Mutating a nanobody against a CAP domain protein

The problem at this site is to cover aromatic and aliphatic side chains while also satisfying the polar groups and backbone exposed among them. The target is a CAP domain-containing protein from Chitinophagaceae, and the binder is a 122-residue nanobody. All structures and binding effects here come from computation, not measurement.

Target sequence: MKSFLLFFPLFLFIFPHTTVPNLNAEEPEPKPVNKKQLLQLVNQVRQKGCQCGDTYYPATTPLAWNAQLEQAALVHSNDMYANNYFSHASKDGSKAGKRIDRTGYSWKTYGENIAFGYRTEAEVVKGWVRSPGHCKNIMSKSFKEMGVARVGEYWTQVFATK

Starting nanobody: QVQLVESGGGSAQPGGSLRLSCAVSGSGYEIVFAGWFRQAPGKQRELVARIAAPNGYTNYADSVKGRFTISRDNGWNTVYLQSNSLKPEDSAVYYCNVAASAIGSPEPHQYWGQGTQVTVSS

Numbering runs sequentially along each chain, without an antibody scheme. Mutations are always in the binder. Each mutant is made from and compared with the reference, the best design so far, initially the starting nanobody.

In p.Val32Ala/p.Asn55Ser, CDR1 Val32 starts against target Phe86, and CDR2 Asn55 hydrogen-bonds to the backbone of target Gly117. The predicted effect on binding is detrimental. Both contacts survive, and binder Asn59 gains a hydrogen bond to target Glu153. The smaller side chains may fit less snugly, but neither can be blamed individually.

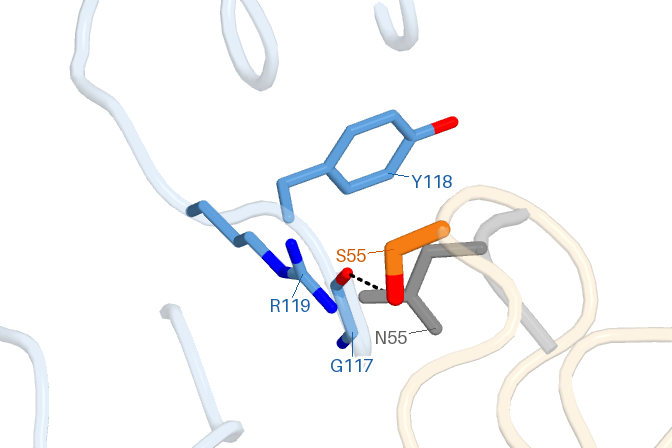
Close-up of p.Asn55Ser near target Gly117, Tyr118 and Arg119, with the old side chain gray, the new one orange and target residues blue. Here and below, any dashes link polar atoms that lie close in one sampled model; the description keeps to bonds found in a majority of the models.

Mutant p.Pro108Arg replaces a CDR3 proline resting on target Phe86 and Ile114. It shows greatly reduced predicted binding. No reliable pose emerges. A long, charged side chain probably suits this hydrophobic spot poorly, and the loop loses proline's rigidity.

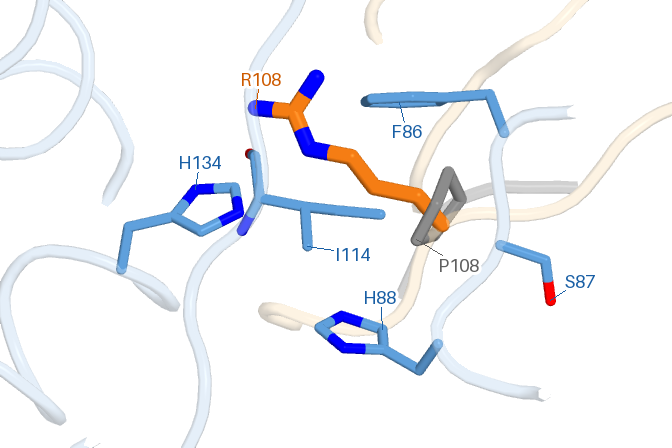
Close-up of p.Pro108Arg with target Phe86, His88 and Ile114.

Next is p.Pro106Tyr, at a CDR3 proline that lies against target Gly133 and His134 and hydrogen-bonds through its backbone to target His88. Predicted call: does essentially nothing to binding. In a shifted pose, tyrosine keeps these contacts and also packs against His88. The position apparently has room for a ring but gains little from it.

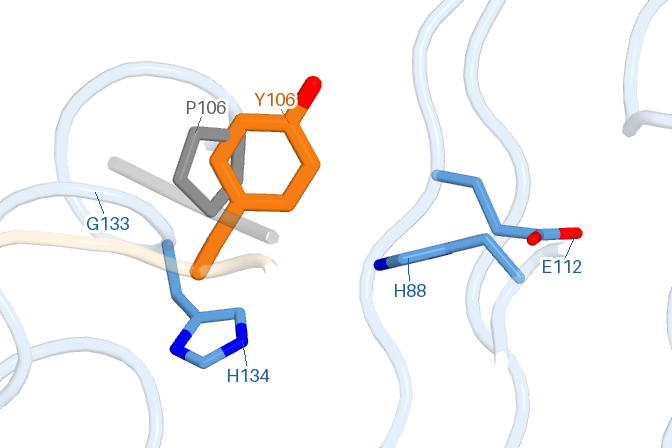
Close-up of p.Pro106Tyr with target His88, Gly133 and His134.

With p.Ala52Tyr, the change falls on a small CDR2 residue touching target Phe116. This mutant is predicted to bind less strongly than the reference. Tyrosine reaches target Phe86, Ala115 and Tyr118 as well, but the pose moves. Although new hydrogen bonds form, those from binder Asn55 to target Gly117 and binder Tyr57 to target Arg119 disappear, as does binder Pro54's packing on Tyr118. The added bulk seems to displace its neighbors.

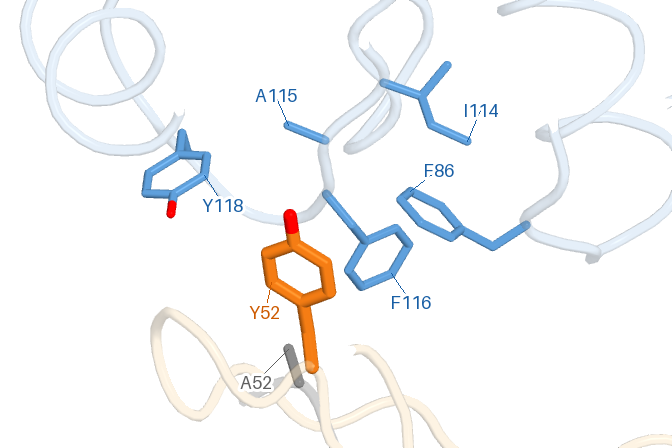
Close-up of p.Ala52Tyr with target Phe86, Phe116 and Tyr118, the old binder laid onto the new pose.

Mutant p.Ala52Met/p.Ala99Leu alters the same alanine on target Phe116, plus a CDR3 alanine that grazes target Phe86. The computed effect on binding is strongly detrimental. The complex cannot be placed with confidence. Crowding is plausible, since both residues grow, but their contributions cannot be separated.

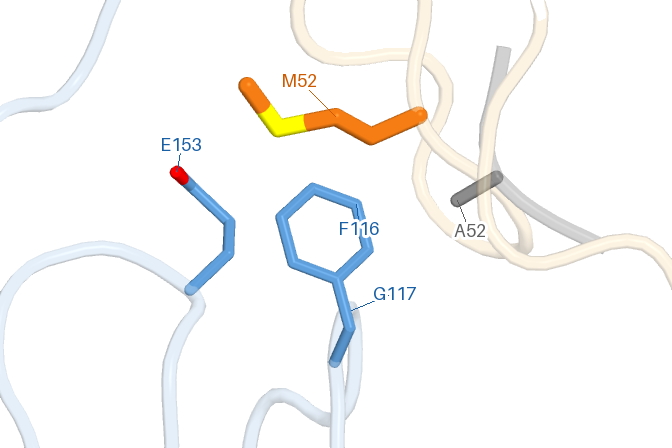
Close-up of p.Ala52Met with target Phe116, Gly117 and Glu153.

In p.Ala52Tyr/p.Pro106Glu, the original residues contact target Phe116 and target His88, Gly133 and His134, respectively. The mutant shows sharply reduced binding in the model. Tyr52 rearranges CDR2 much as before, while Glu106 retains only Gly133 and loses the backbone hydrogen bond to His88. The drop exceeds that of p.Ala52Tyr alone, suggesting that glutamate adds harm, at least in this background.

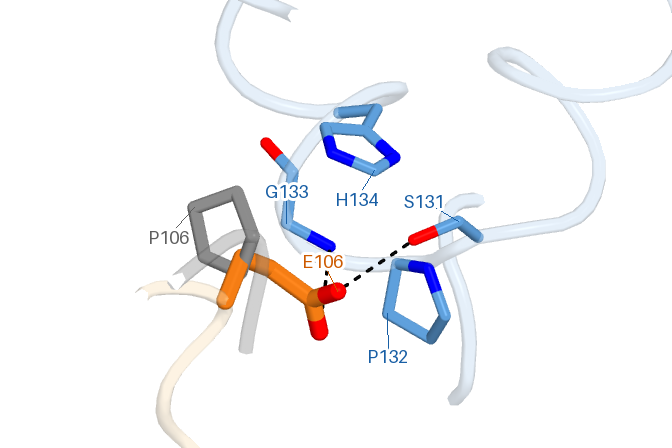
Close-up of p.Pro106Glu with target Pro132, Gly133 and His134.

Mutation p.Phe33Glu replaces the CDR1 ring that contacts both target Phe86 and Phe116. Predicted call: greatly reduces binding. There is no trustworthy pose to inspect. The likely cost is lost aromatic packing, together with a carboxylate facing nonpolar rings.

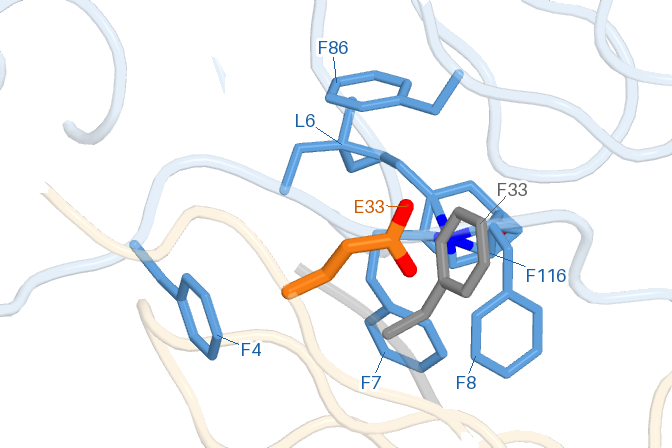
Close-up of p.Phe33Glu with target Phe86 and Phe116, along with Phe4, Leu6, Phe7 and Phe8.

Mutant p.Pro106Asn returns to the proline beside target His88, Gly133 and His134. It appears from the prediction to bind more strongly than the reference. Asparagine preserves the packing and backbone hydrogen bond. As the pose shifts, binder Gln110 gains packing on target Tyr85, while binder Tyr57 loses its hydrogen bond to target Arg119. A compact, neutral amide may suit these polar surroundings, though the contacts do not clearly explain the gain. This mutant becomes the reference.

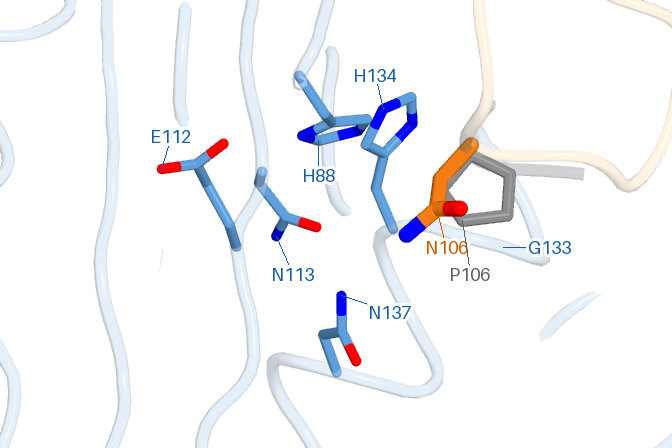
Close-up of p.Pro106Asn with target His88, Asn113, Gly133 and His134.

In p.Pro54Asp, the outgoing CDR2 proline leans on target Tyr118. The predicted effect on binding is neutral. Aspartate keeps that packing in a shifted pose, hydrogen-bonds to Tyr118 and forms a salt bridge with target Arg130. The cost of stripping water from the carboxylate may cancel these gains. Pro54 stays.

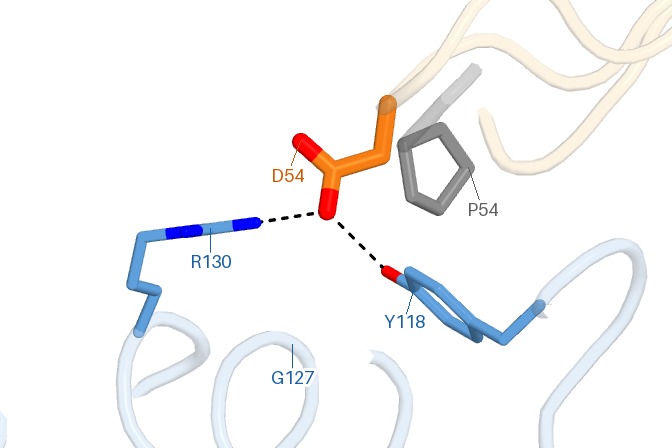
Close-up of p.Pro54Asp with target Tyr118 and Arg130, the old binder laid onto the new pose.

Mutation p.Gln110Glu changes a CDR3 glutamine that packs against target Tyr85 and hydrogen-bonds to the backbone of target Phe86. The mutant shows improved predicted binding. The pose adjusts, but the partners are the same. A carboxylate may accept a backbone hydrogen bond more strongly than an amide, although the contacts alone cannot establish that. Glu110 joins Asn106 in the reference.

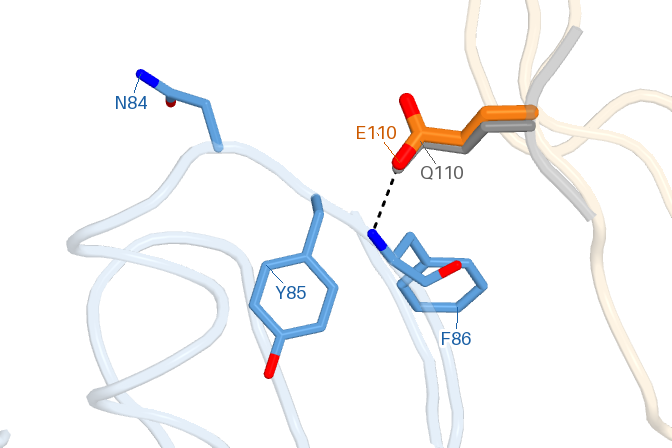
Close-up of p.Gln110Glu with target Asn84, Tyr85 and Phe86.

Next comes p.Arg50Asn, where the CDR2 arginine lies on target Phe116 and hydrogen-bonds to target Tyr154. Predicted call: leaves binding about the same. With some movement of the pose, asparagine still touches Phe116 but loses the bond to Tyr154, which apparently contributes little overall. Arg50 is retained.

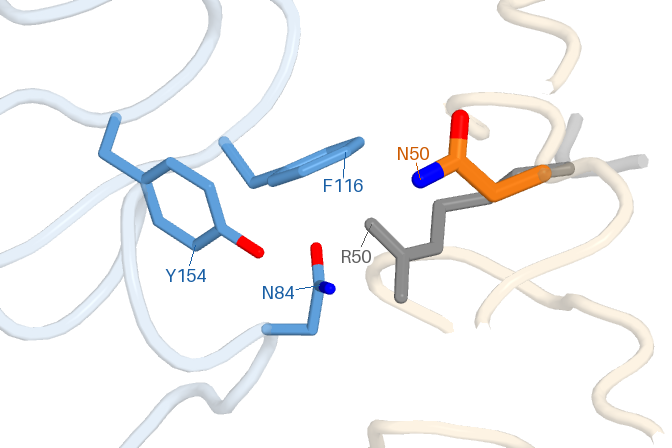
Close-up of p.Arg50Asn with target Asn84, Phe116 and Tyr154.

Mutant p.Ala99Leu/p.Gly104Asn changes two CDR3 residues that only brush the target, at Phe86 and Gly133 respectively. It is expected to bind far less strongly than the reference. The model gives no dependable pose. Both mutants containing Leu99 behave this way, which makes it suspect, but it is never tested alone and losing the glycine could also matter.

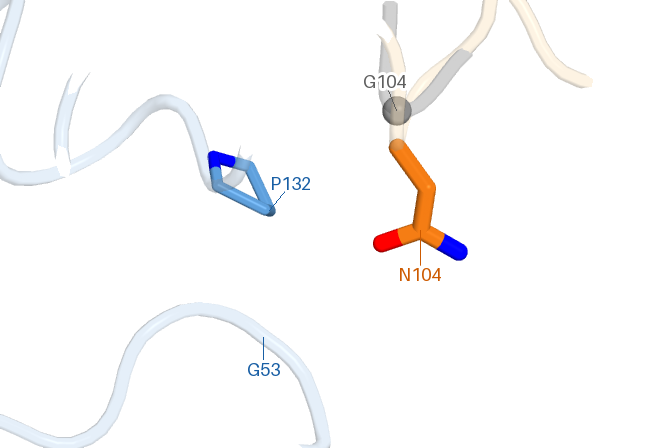
Close-up of p.Gly104Asn with target Gly53 and Pro132.

Mutation p.Pro108Phe revisits the CDR3 proline on target Phe86 and Ile114. The computed effect on binding is strongly detrimental. Phenylalanine keeps both partners and reaches target His134, and binder Asn59 hydrogen-bonds to target Glu153, but the pose shifts. Since arginine also fares badly here, the position probably depends on proline's compact shape or backbone constraint, and hydrophobicity alone is not enough.

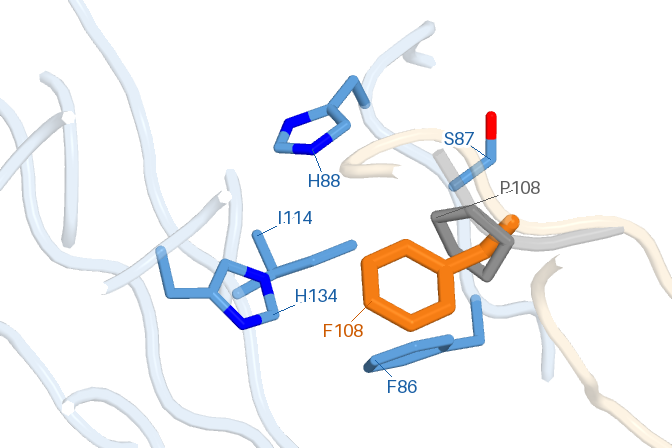
Close-up of p.Pro108Phe with target Phe86, Ile114 and His134.

In p.Pro54Ile/p.Tyr57Lys, the CDR2 proline starts on target Tyr118 and the tyrosine on target Arg119. The mutant shows improved binding in the model. In the shifted pose, Ile54 covers target Gly117 and Tyr118, while Lys57 packs against target Glu153 and forms a salt bridge with it. Binder Arg50 adds a hydrogen bond to the backbone of target Asn84. Broader packing and charge pairing could each help, and the credit cannot be divided. Both mutations enter the reference.

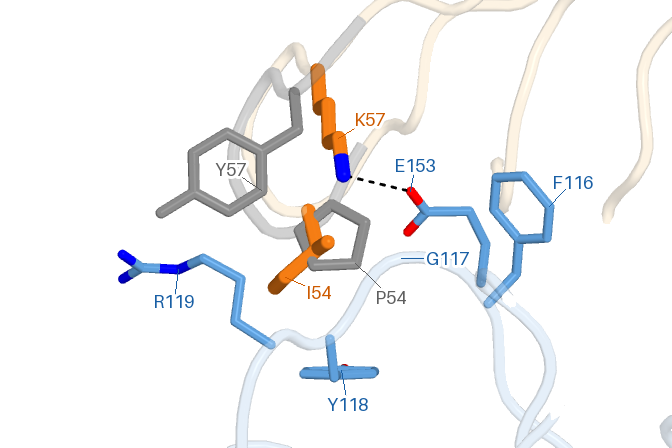
Close-up of p.Pro54Ile/p.Tyr57Lys with target Gly117, Tyr118, Arg119 and Glu153.

Mutant p.Ser105Ala removes the hydroxyl from a CDR3 serine that only skims target Ser131, Gly133 and His134. Predicted call: reduces binding. Alanine makes the same faint contacts, and binder Asn106 even gains hydrogen bonds to target His88, Asn113 and His134. The contacts do not explain the loss; serine may help shape the loop.

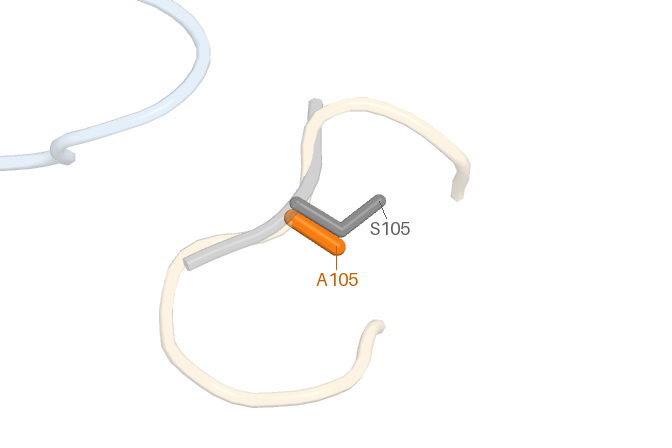
Close-up of p.Ser105Ala, with no target residue close enough to be drawn.

With p.Ser105Asp, a carboxylate replaces the same hydroxyl near target Ser131, Gly133 and His134. This mutant is predicted to bind less strongly than the reference. Aspartate no longer brushes His134, and binder Gly104 loses its backbone-to-backbone hydrogen bond with Gly133. Together with the alanine result, this suggests that a small, neutral polar residue suits the loop here.

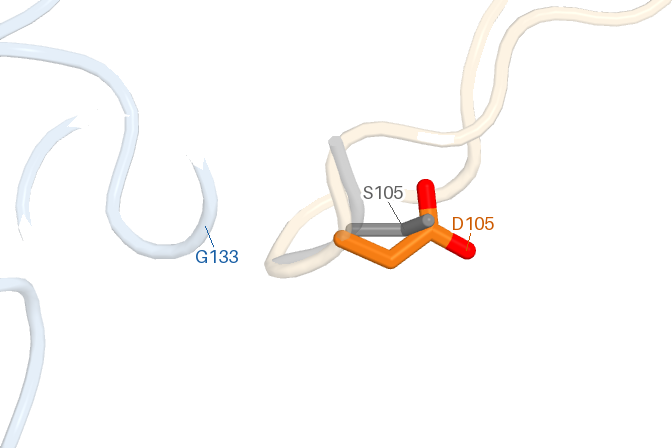
Close-up of p.Ser105Asp with target Gly133.

Mutation p.Gly104Ile replaces the CDR3 glycine whose backbone hydrogen-bonds to that of target Gly133. The predicted effect on binding is strongly detrimental. Isoleucine makes only glancing contact with Gly133, and the pose moves. Binder Asn106 trades its backbone bond to target His88 for a bond to the Gly133 backbone, binder Pro108 gains packing on His88, and binder Lys57 loses packing on target Glu153. Glycine probably allows a close approach or loop geometry that a branched side chain prevents.

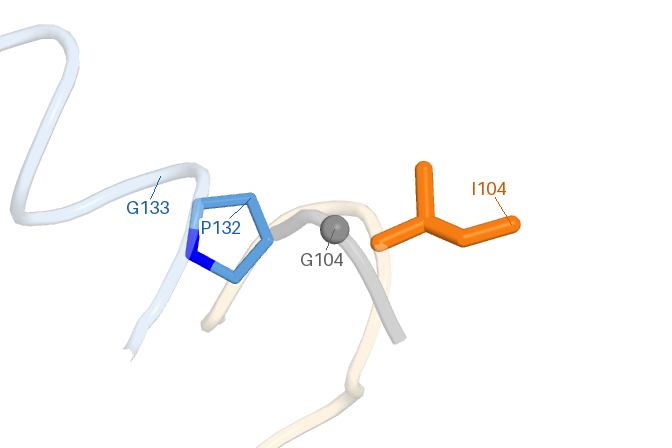
Close-up of p.Gly104Ile with target Pro132 and Gly133.

The best design overall is p.Pro54Ile/p.Tyr57Lys/p.Pro106Asn/p.Gln110Glu. It is predicted to bind far better than the starting nanobody, with a confidently modelled interface.

Final nanobody: QVQLVESGGGSAQPGGSLRLSCAVSGSGYEIVFAGWFRQAPGKQRELVARIAAINGKTNYADSVKGRFTISRDNGWNTVYLQSNSLKPEDSAVYYCNVAASAIGSNEPHEYWGQGTQVTVSS

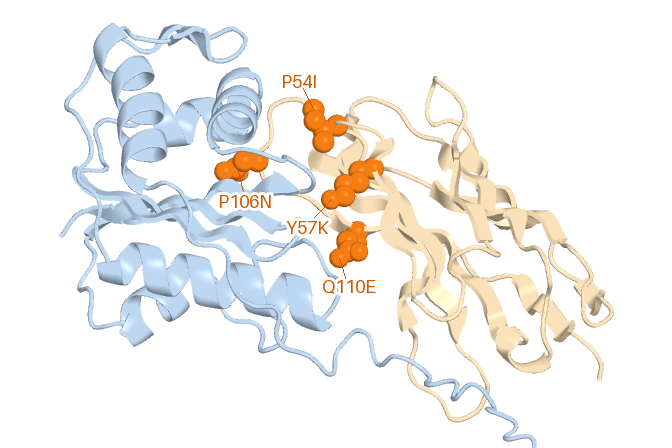
The whole final complex, with the target pale blue, the binder pale orange and the side chains that differ from the start shown as orange spheres.

For this target, the predictions favor close-fitting nonpolar cover of target Phe86, Ile114 and Phe116: an aromatic ring at binder position 33, a small residue at 52 and proline at 108, supported by Val32. Around that core, they favor a neutral amide at 106 beside the target histidines, glutamate at 110 facing the Phe86 backbone, and the pair of Ile54 on target Tyr118 and Lys57 against target Glu153. Binder Gly104 and Ser105 are best kept, probably to preserve the backbone approach to target Gly133, while position 50 tolerates asparagine. The predictions disfavor charge at 33 or 108, bulk at 52, 104 or 108, and possibly leucine at 99 and glutamate at 106. Extra contacts alone are a poor guide, since several mutants gain them and are still predicted to bind less well.